# Side-chain swaps in a nanobody against a DUF503 protein

The target is the DUF503 domain-containing protein from Dolosicoccus paucivorans.

Target sequence: MSYVIVTAYEVELYFFESHHLKDKRRVLKSLIQRGRQRFGLSISEVDHLDHWQTGTIGLAIVSNSDSHNERIIDRFLKAIEEWYPVEITKLSRY

Starting nanobody, numbered sequentially along the chain: QVQLVESGGSLVQPGGSLRLSCAASGRTDKFFGMGWFRQAPGKEREFVAAIIMSLEFANYADSAKGRFTLSRDNTKNTVYLQMNSLKPDDTAVYYCAAVGPGRIGRGPDDFDYWGQGTQVTVSS

Predicted starting complex, target first:
Amino acid sequence: MSYVIVTAYEVELYFFESHHLKDKRRVLKSLIQRGRQRFGLSISEVDHLDHWQTGTIGLAIVSNSDSHNERIIDRFLKAIEEWYPVEITKLSRY
Amino acid sequence: QVQLVESGGSLVQPGGSLRLSCAASGRTDKFFGMGWFRQAPGKEREFVAAIIMSLEFANYADSAKGRFTLSRDNTKNTVYLQMNSLKPDDTAVYYCAAVGPGRIGRGPDDFDYWGQGTQVTVSS
Repeated sequence: MSYVIVTAYEVELYFFESHHLKDKRRVLKSLIQRGRQRFGLSISEVDHLDHWQTGTIGLAIVSNSDSHNERIIDRFLKAIEEWYPVEITKLSRY
Repeated sequence: QVQLVESGGSLVQPGGSLRLSCAASGRTDKFFGMGWFRQAPGKEREFVAAIIMSLEFANYADSAKGRFTLSRDNTKNTVYLQMNSLKPDDTAVYYCAAVGPGRIGRGPDDFDYWGQGTQVTVSS
């Protein structure tokens, strides 16, 4: 027997050191790459694409356990506020 | 009816600490998120901290970072705000807030349920 659990979030970010769209995109590119590489997340910018100081990412992870998926997401959310000049302003779970 | 009940507000000296608690009263479904706002006299209500109840991740206003710690009891709709290194500027009525399914933000309009508040006064 197998269980496939997909856990997904939408995360709105404020880029408090950004002055131009290129500043946001540089930070966001690094954030997304690290989310993929280090946390195994499926992750992309999904809204506010042309906003210079606001960005929205969608992320998902699959395993056989929602609590496992939530722990990975929890570590990622804590890490991005530590590593990047961003502030999480809204979170939505699907 | 659902009520959020705050406790722990008190008068303290600068540099002191307080622990605020908020618990749901009455029959409630599990909240997606809970948090704290505060309102000083003559000012607008401002965000302090919020947490997603299923996670350990907590989100803090700049004024709270490094001094306040938000935690939750994941077996019930209860949150705690540990406030350290208190300053006179922290004087306010502190309000507990909660949101049902789906979404949490930093604005008052992002929360569906509110407590009546507990007074915190930091004075020498």

All structures and changes in binding described here come from computation, not measurement.

Round 1. In silico, tyrosine in place of the binder's Phe57, in CDR2, should raise affinity. The starting design has no reliable pose for comparison. Tyr57 rests against target Leu77, Lys78, Glu81, Ile88 and Leu91, and hydrogen-bonds to Glu81 and, through its backbone, to Asp74. The added hydroxyl plausibly anchors the ring. This variant becomes the template, the running best on which further swaps are made.

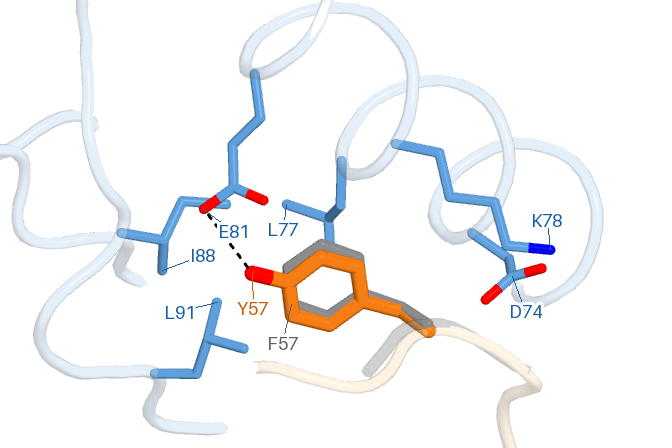
Tyrosine (orange) in place of Phe57 (gray), with target Asp74, Leu77, Lys78, Glu81, Ile88 and Leu91 in blue. These views use one predicted model apiece and draw its polar contacts as dashes; the text goes by what most predictions agree on, which may be fewer bonds.

Round 2. Substituting phenylalanine for Leu55 in CDR2 and glutamine for Arg103 in CDR3 enhances predicted affinity. Leu55 meets target Glu70 and Asp74, while the larger ring also reaches Tyr9, Ile73 and Leu77. Arg103 only leans on target Ser92, whereas glutamine hydrogen-bonds to both Ser92 and Lys90. Either swap could supply the gain, and both enter the template.

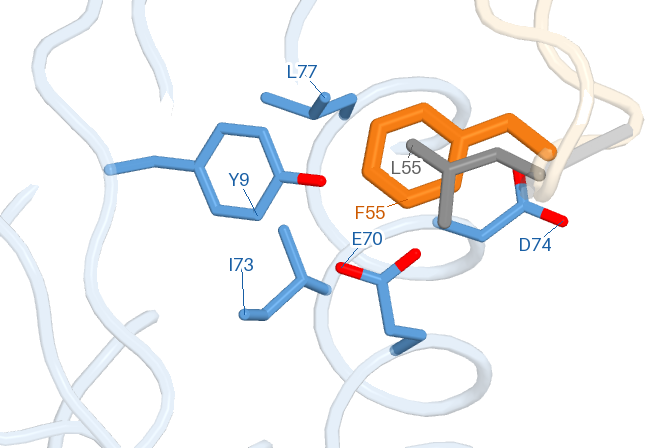
Phenylalanine in place of Leu55, with target Tyr9, Glu70, Ile73, Asp74 and Leu77.

Round 3. With lysine in place of Phe55, serine in place of Gly102 and threonine in place of Arg106, modelled engagement of the target wanes sharply. No convincing pose emerges. The swaps remove the Phe55 ring and Arg106's salt bridge to target Glu87, both plausible costs. The template stands.

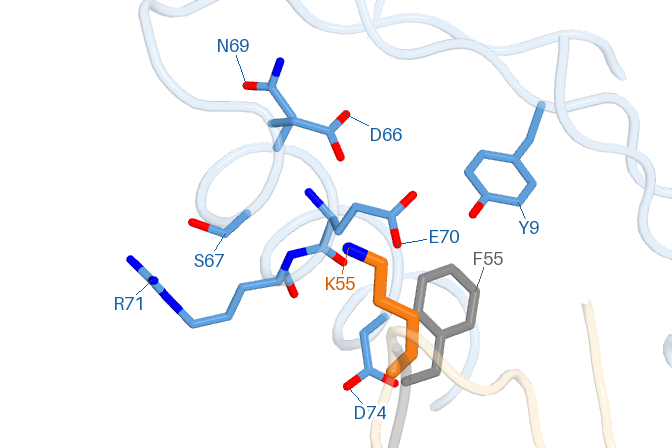
Lysine in place of Phe55, overlaid on the template's pose, with target Tyr9, Glu70 and Asp74.

Round 4. The variant with phenylalanine in place of Ile104, in CDR3, is predicted to perform far worse than the template. Ile104 shares a backbone hydrogen bond with target Leu91, but the variant cannot be placed reliably. Phenylalanine could make the same bond, so the contacts do not explain the loss. The swap is dropped.

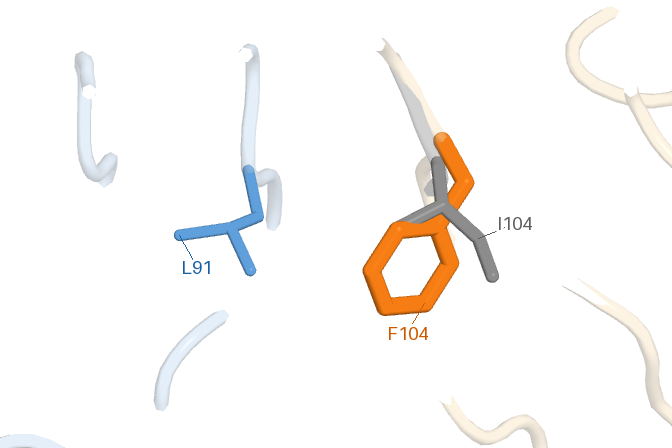
Phenylalanine in place of Ile104, with target Leu91.

Round 5. Should CDR3 carry threonines in place of Gly102 and Gln103 and arginine in place of Gly107, affinity is expected to rise. Thr102 keeps the backbone bond to target Arg93 and adds packing against it. Thr103 still touches target Lys90 and Ser92 but hydrogen-bonds only to Ser92, and Arg107 makes no lasting contact. Threonine favors an extended backbone, which may help the loop pair with this target strand. All three swaps are kept.

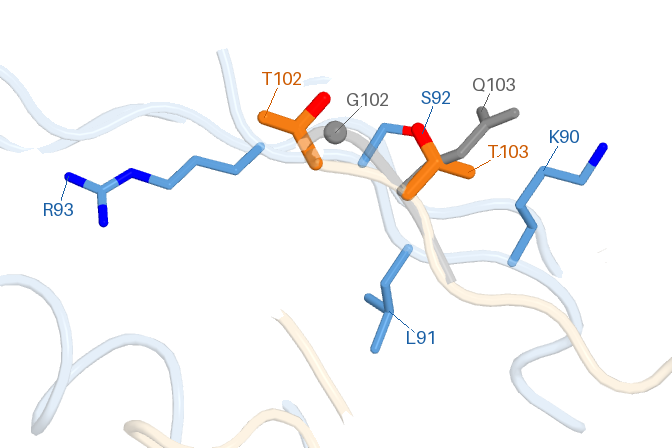
Threonines in place of Gly102 and Gln103, with target Lys90, Leu91, Ser92 and Arg93.

Round 6. Modelled here are alanine in place of Ile52, lysine in place of Ser54 and proline in place of Ile104, which appear to impair binding severely. In the template, Ile52 sits against target Leu91 and Ser54 hydrogen-bonds to target Glu70. The variant has no dependable pose. Proline lacks an amide hydrogen and may break the backbone pairing with Leu91, though any of the swaps could contribute. None is kept.

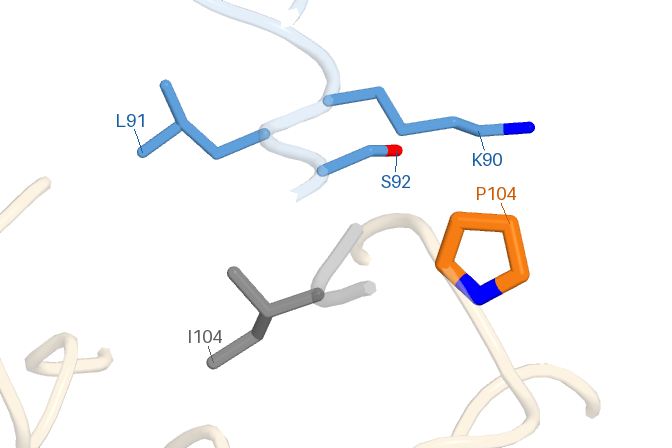
Proline in place of Ile104, overlaid on the template's pose, with target Lys90, Leu91 and Ser92.

Round 7. In silico, tyrosine in place of Phe55, glutamine in place of Thr102 and proline in place of Ile104 should lower affinity greatly. Again a proline variant yields no credible complex, which fits disrupted backbone pairing. However, Phe55's fit against the target helix and Thr102's against target Arg93 may also suffer. The template is unchanged.

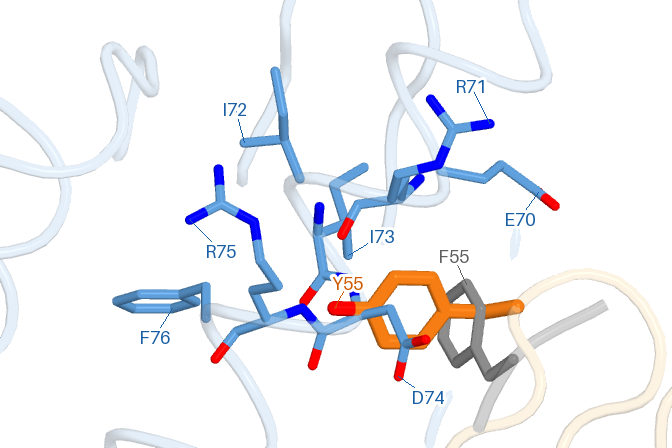
Tyrosine in place of Phe55, overlaid on the template's pose, with target Glu70, Ile73 and Asp74.

Round 8. Substituting tyrosine for Phe31, glycine for Ser54 and phenylalanine for Ile104 enhances computed affinity. In CDR1, Tyr31 lies against target Ser67 and Glu70, where Phe31 has no stable contact. Gly54 gives up serine's bond to Glu70. Phe104 keeps the backbone bond and now packs against target Ile88 and Leu91. Elsewhere, binder Lys65 gains a salt bridge to target Glu87, and Phe55 loses touch with target Tyr9 and Leu77. Given round 4, Phe104's effect seems to depend on the surrounding binder sequence. All three swaps join the template.

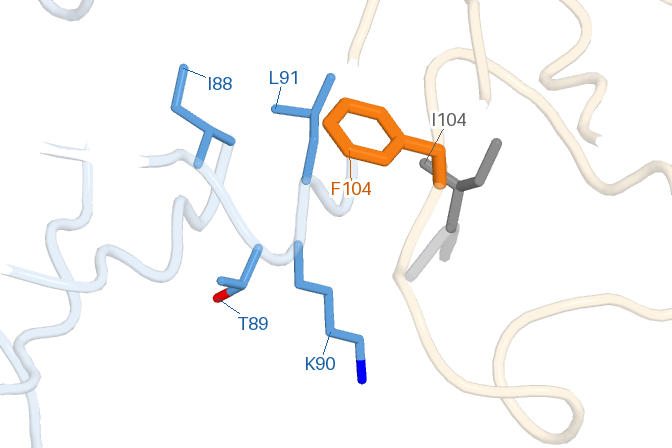
Phenylalanine in place of Ile104, with target Ile88, Thr89, Lys90 and Leu91.

Round 9. With arginine in place of Tyr31 and leucine in place of Asp110, predicted engagement weakens markedly. Arg31 forms a salt bridge with target Glu70, but binder Thr102 loses the hydrogen bond it now has to that residue. Leu110, in CDR3, only grazes target Lys90, forfeiting aspartate's salt bridge. The new charge pair apparently cannot offset these losses, and both swaps are discarded.

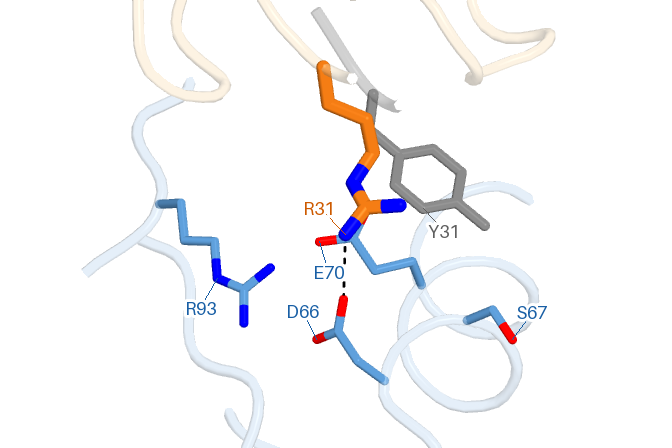
Arginine in place of Tyr31, with target Asp66, Ser67, Glu70 and Arg93.

Round 10. The variant with tryptophan in place of Phe111, in CDR3, is predicted to perform better than the template. Neither residue stays in contact with the target, so the interface offers no explanation, although the larger ring might support the loop's shape. Trp111 is carried forward.

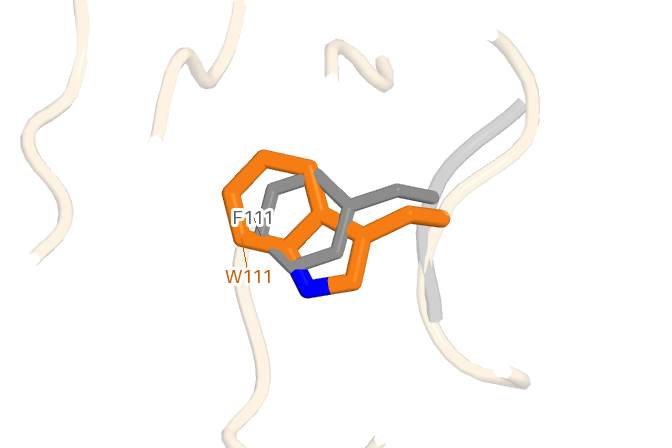
Tryptophan in place of Phe111, with no target residue near enough to draw.

Round 11. Should the binder carry leucine in place of Gly54, aspartate in place of Tyr57 and asparagine in place of Phe104, its modelled affinity will fall steeply. No trustworthy pose remains. Both lost rings rest on target Ile88 and its hydrophobic neighbors, a surface that small polar side chains probably cover poorly. The template stays.

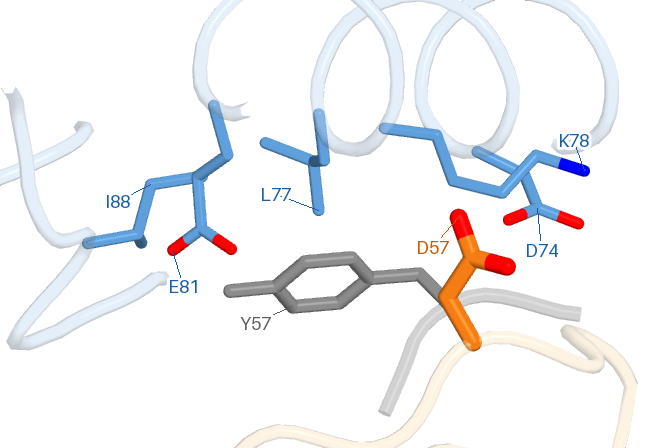
Aspartate in place of Tyr57, overlaid on the template's pose, with target Asp74, Leu77, Glu81 and Ile88.

Round 12. Modelled next is isoleucine in place of Arg107, which appears to leave binding essentially unaffected. Neither side chain holds a steady contact with the target, suggesting that charge at this CDR3 position matters little. The template retains arginine.

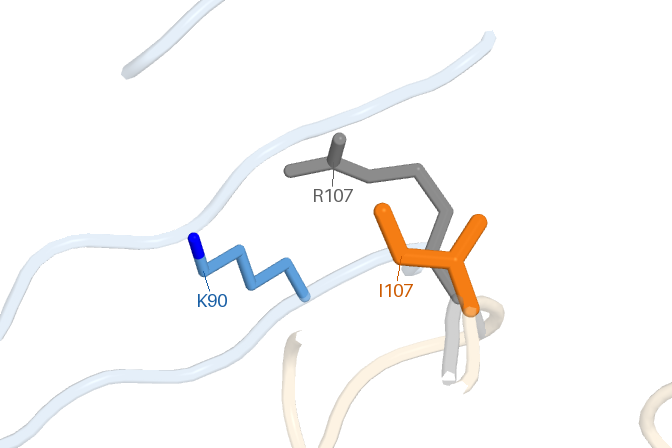
Isoleucine in place of Arg107, with target Lys90.

Round 13. In silico, aspartate in place of Tyr57, this time alone, should lower affinity greatly. This swap suffices to leave the pose uncertain. Aspartate likely sacrifices the ring's packing against target Leu77 and Ile88 while bringing negative charge near target Asp74 and Glu81. Tyr57 stays.

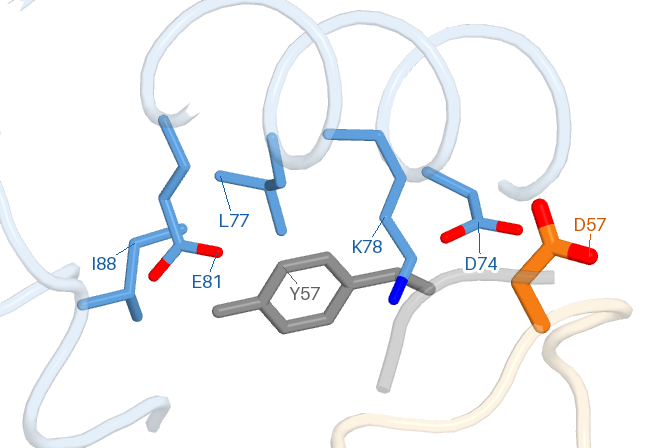
Aspartate in place of Tyr57, with target Asp74, Leu77, Lys78, Glu81 and Ile88.

Round 14. Substituting histidine for Phe55, serine for Asn59 and tyrosine for Asp110 strongly reduces predicted affinity. His55 hydrogen-bonds to target Tyr9 and Glu70 but lets go of Ile73. Ser59 preserves the bond to the backbone of target Ile88, while Tyr110 touches target Lys90 without a salt bridge. The lost hydrophobic contact and charge pair may outweigh the new bonds. None of the swaps is kept.

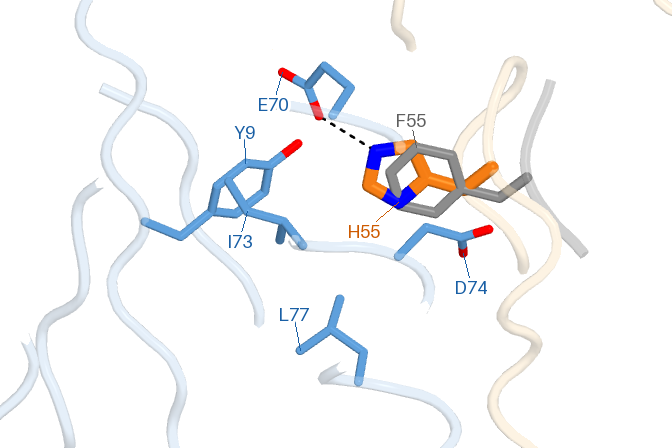
Histidine in place of Phe55, with target Tyr9, Glu70, Ile73 and Asp74.

Round 15. With arginine in place of Phe55, aspartate in place of Glu56 and leucine in place of Arg106, computed engagement drops sharply. The variant finds no reliable pose. As in round 3, position 55 becomes positive and Arg106's bridge to target Glu87 is removed. Shortening Glu56 may also cost its contact with target Lys78. The template stands.

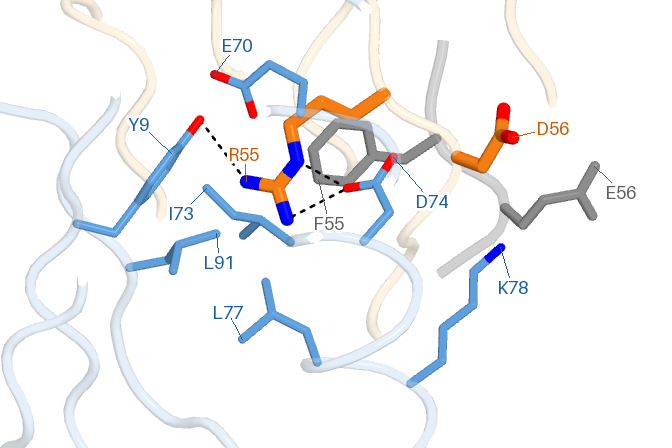
Arginine in place of Phe55 and aspartate in place of Glu56, with target Glu70, Ile73, Asp74 and Lys78.

Round 16. The variant with isoleucines in place of Tyr31 and Phe104 and methionine in place of Phe55 is predicted to perform far worse than the template. Ile31 no longer reaches target Ser67 or Glu70, and Ile104 keeps only its backbone bond to target Leu91. Met55 still fits against the target helix, so the lost rings at 31 and 104 may matter more, though no swap is isolated. All are dropped.

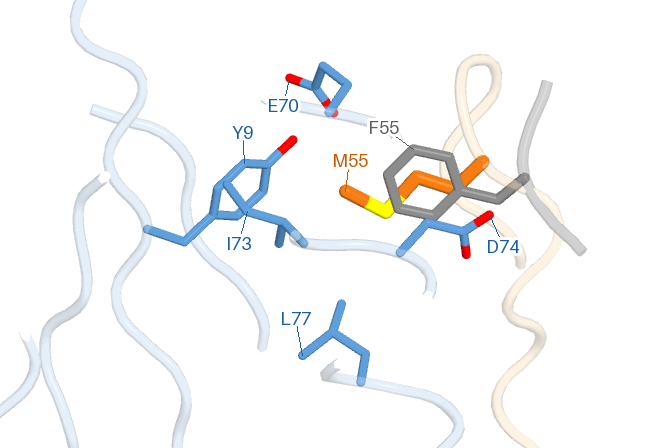
Methionine in place of Phe55, with target Tyr9, Ile73, Asp74 and Leu77.

The best design overall is the template from round 10, carrying Tyr31, Gly54, Phe55, Tyr57, Thr102, Thr103, Phe104, Arg107 and Trp111. It is predicted to bind far better than the starting nanobody, through a confidently modelled interface.

Final sequence: QVQLVESGGSLVQPGGSLRLSCAASGRTDKYFGMGWFRQAPGKEREFVAAIIMGFEYANYADSAKGRFTLSRDNTKNTVYLQMNSLKPDDTAVYYCAAVGPTTFGRRPDDWDYWGQGTQVTVSS

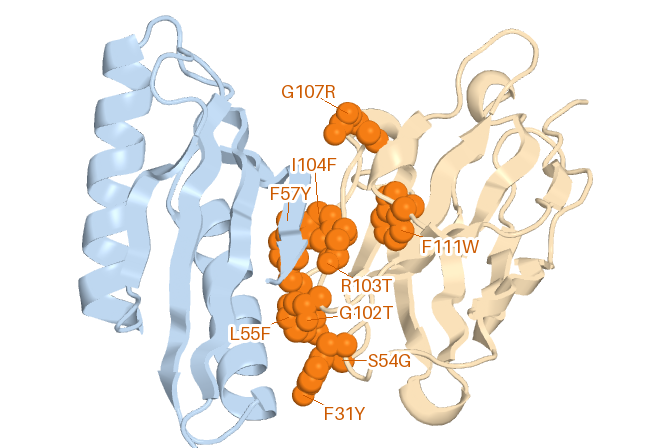
The whole final complex, with the target pale blue, the binder pale orange and side chains that differ from the start as orange spheres.

Along the target's helix, the predictions favor aromatic binder residues. Tyr57 has the clearest support, covering target Leu77 and nearby Ile88 while hydrogen-bonding to Glu81. Phe55 against target Ile73 and Tyr31 against target Ser67 and Glu70 also appear useful, though neither is tested alone.

Along the target's strand, they favor backbone pairing from binder positions 104 and 106, with complementary charges: binder Arg106 and Lys65 for target Glu87, and binder Asp110 for target Lys90. The small, polar Thr102 fits among target Tyr9, Glu70 and Arg93. Phe104 covers target Ile88 and Leu91 but is tolerated only in the later sequence, and Trp111 helps without steady contact.

The predictions argue most directly against aspartate at binder position 57. From combined swaps, they also caution against proline at 104, positive or polar replacements for Phe55, and removing the charges at 106 and 110.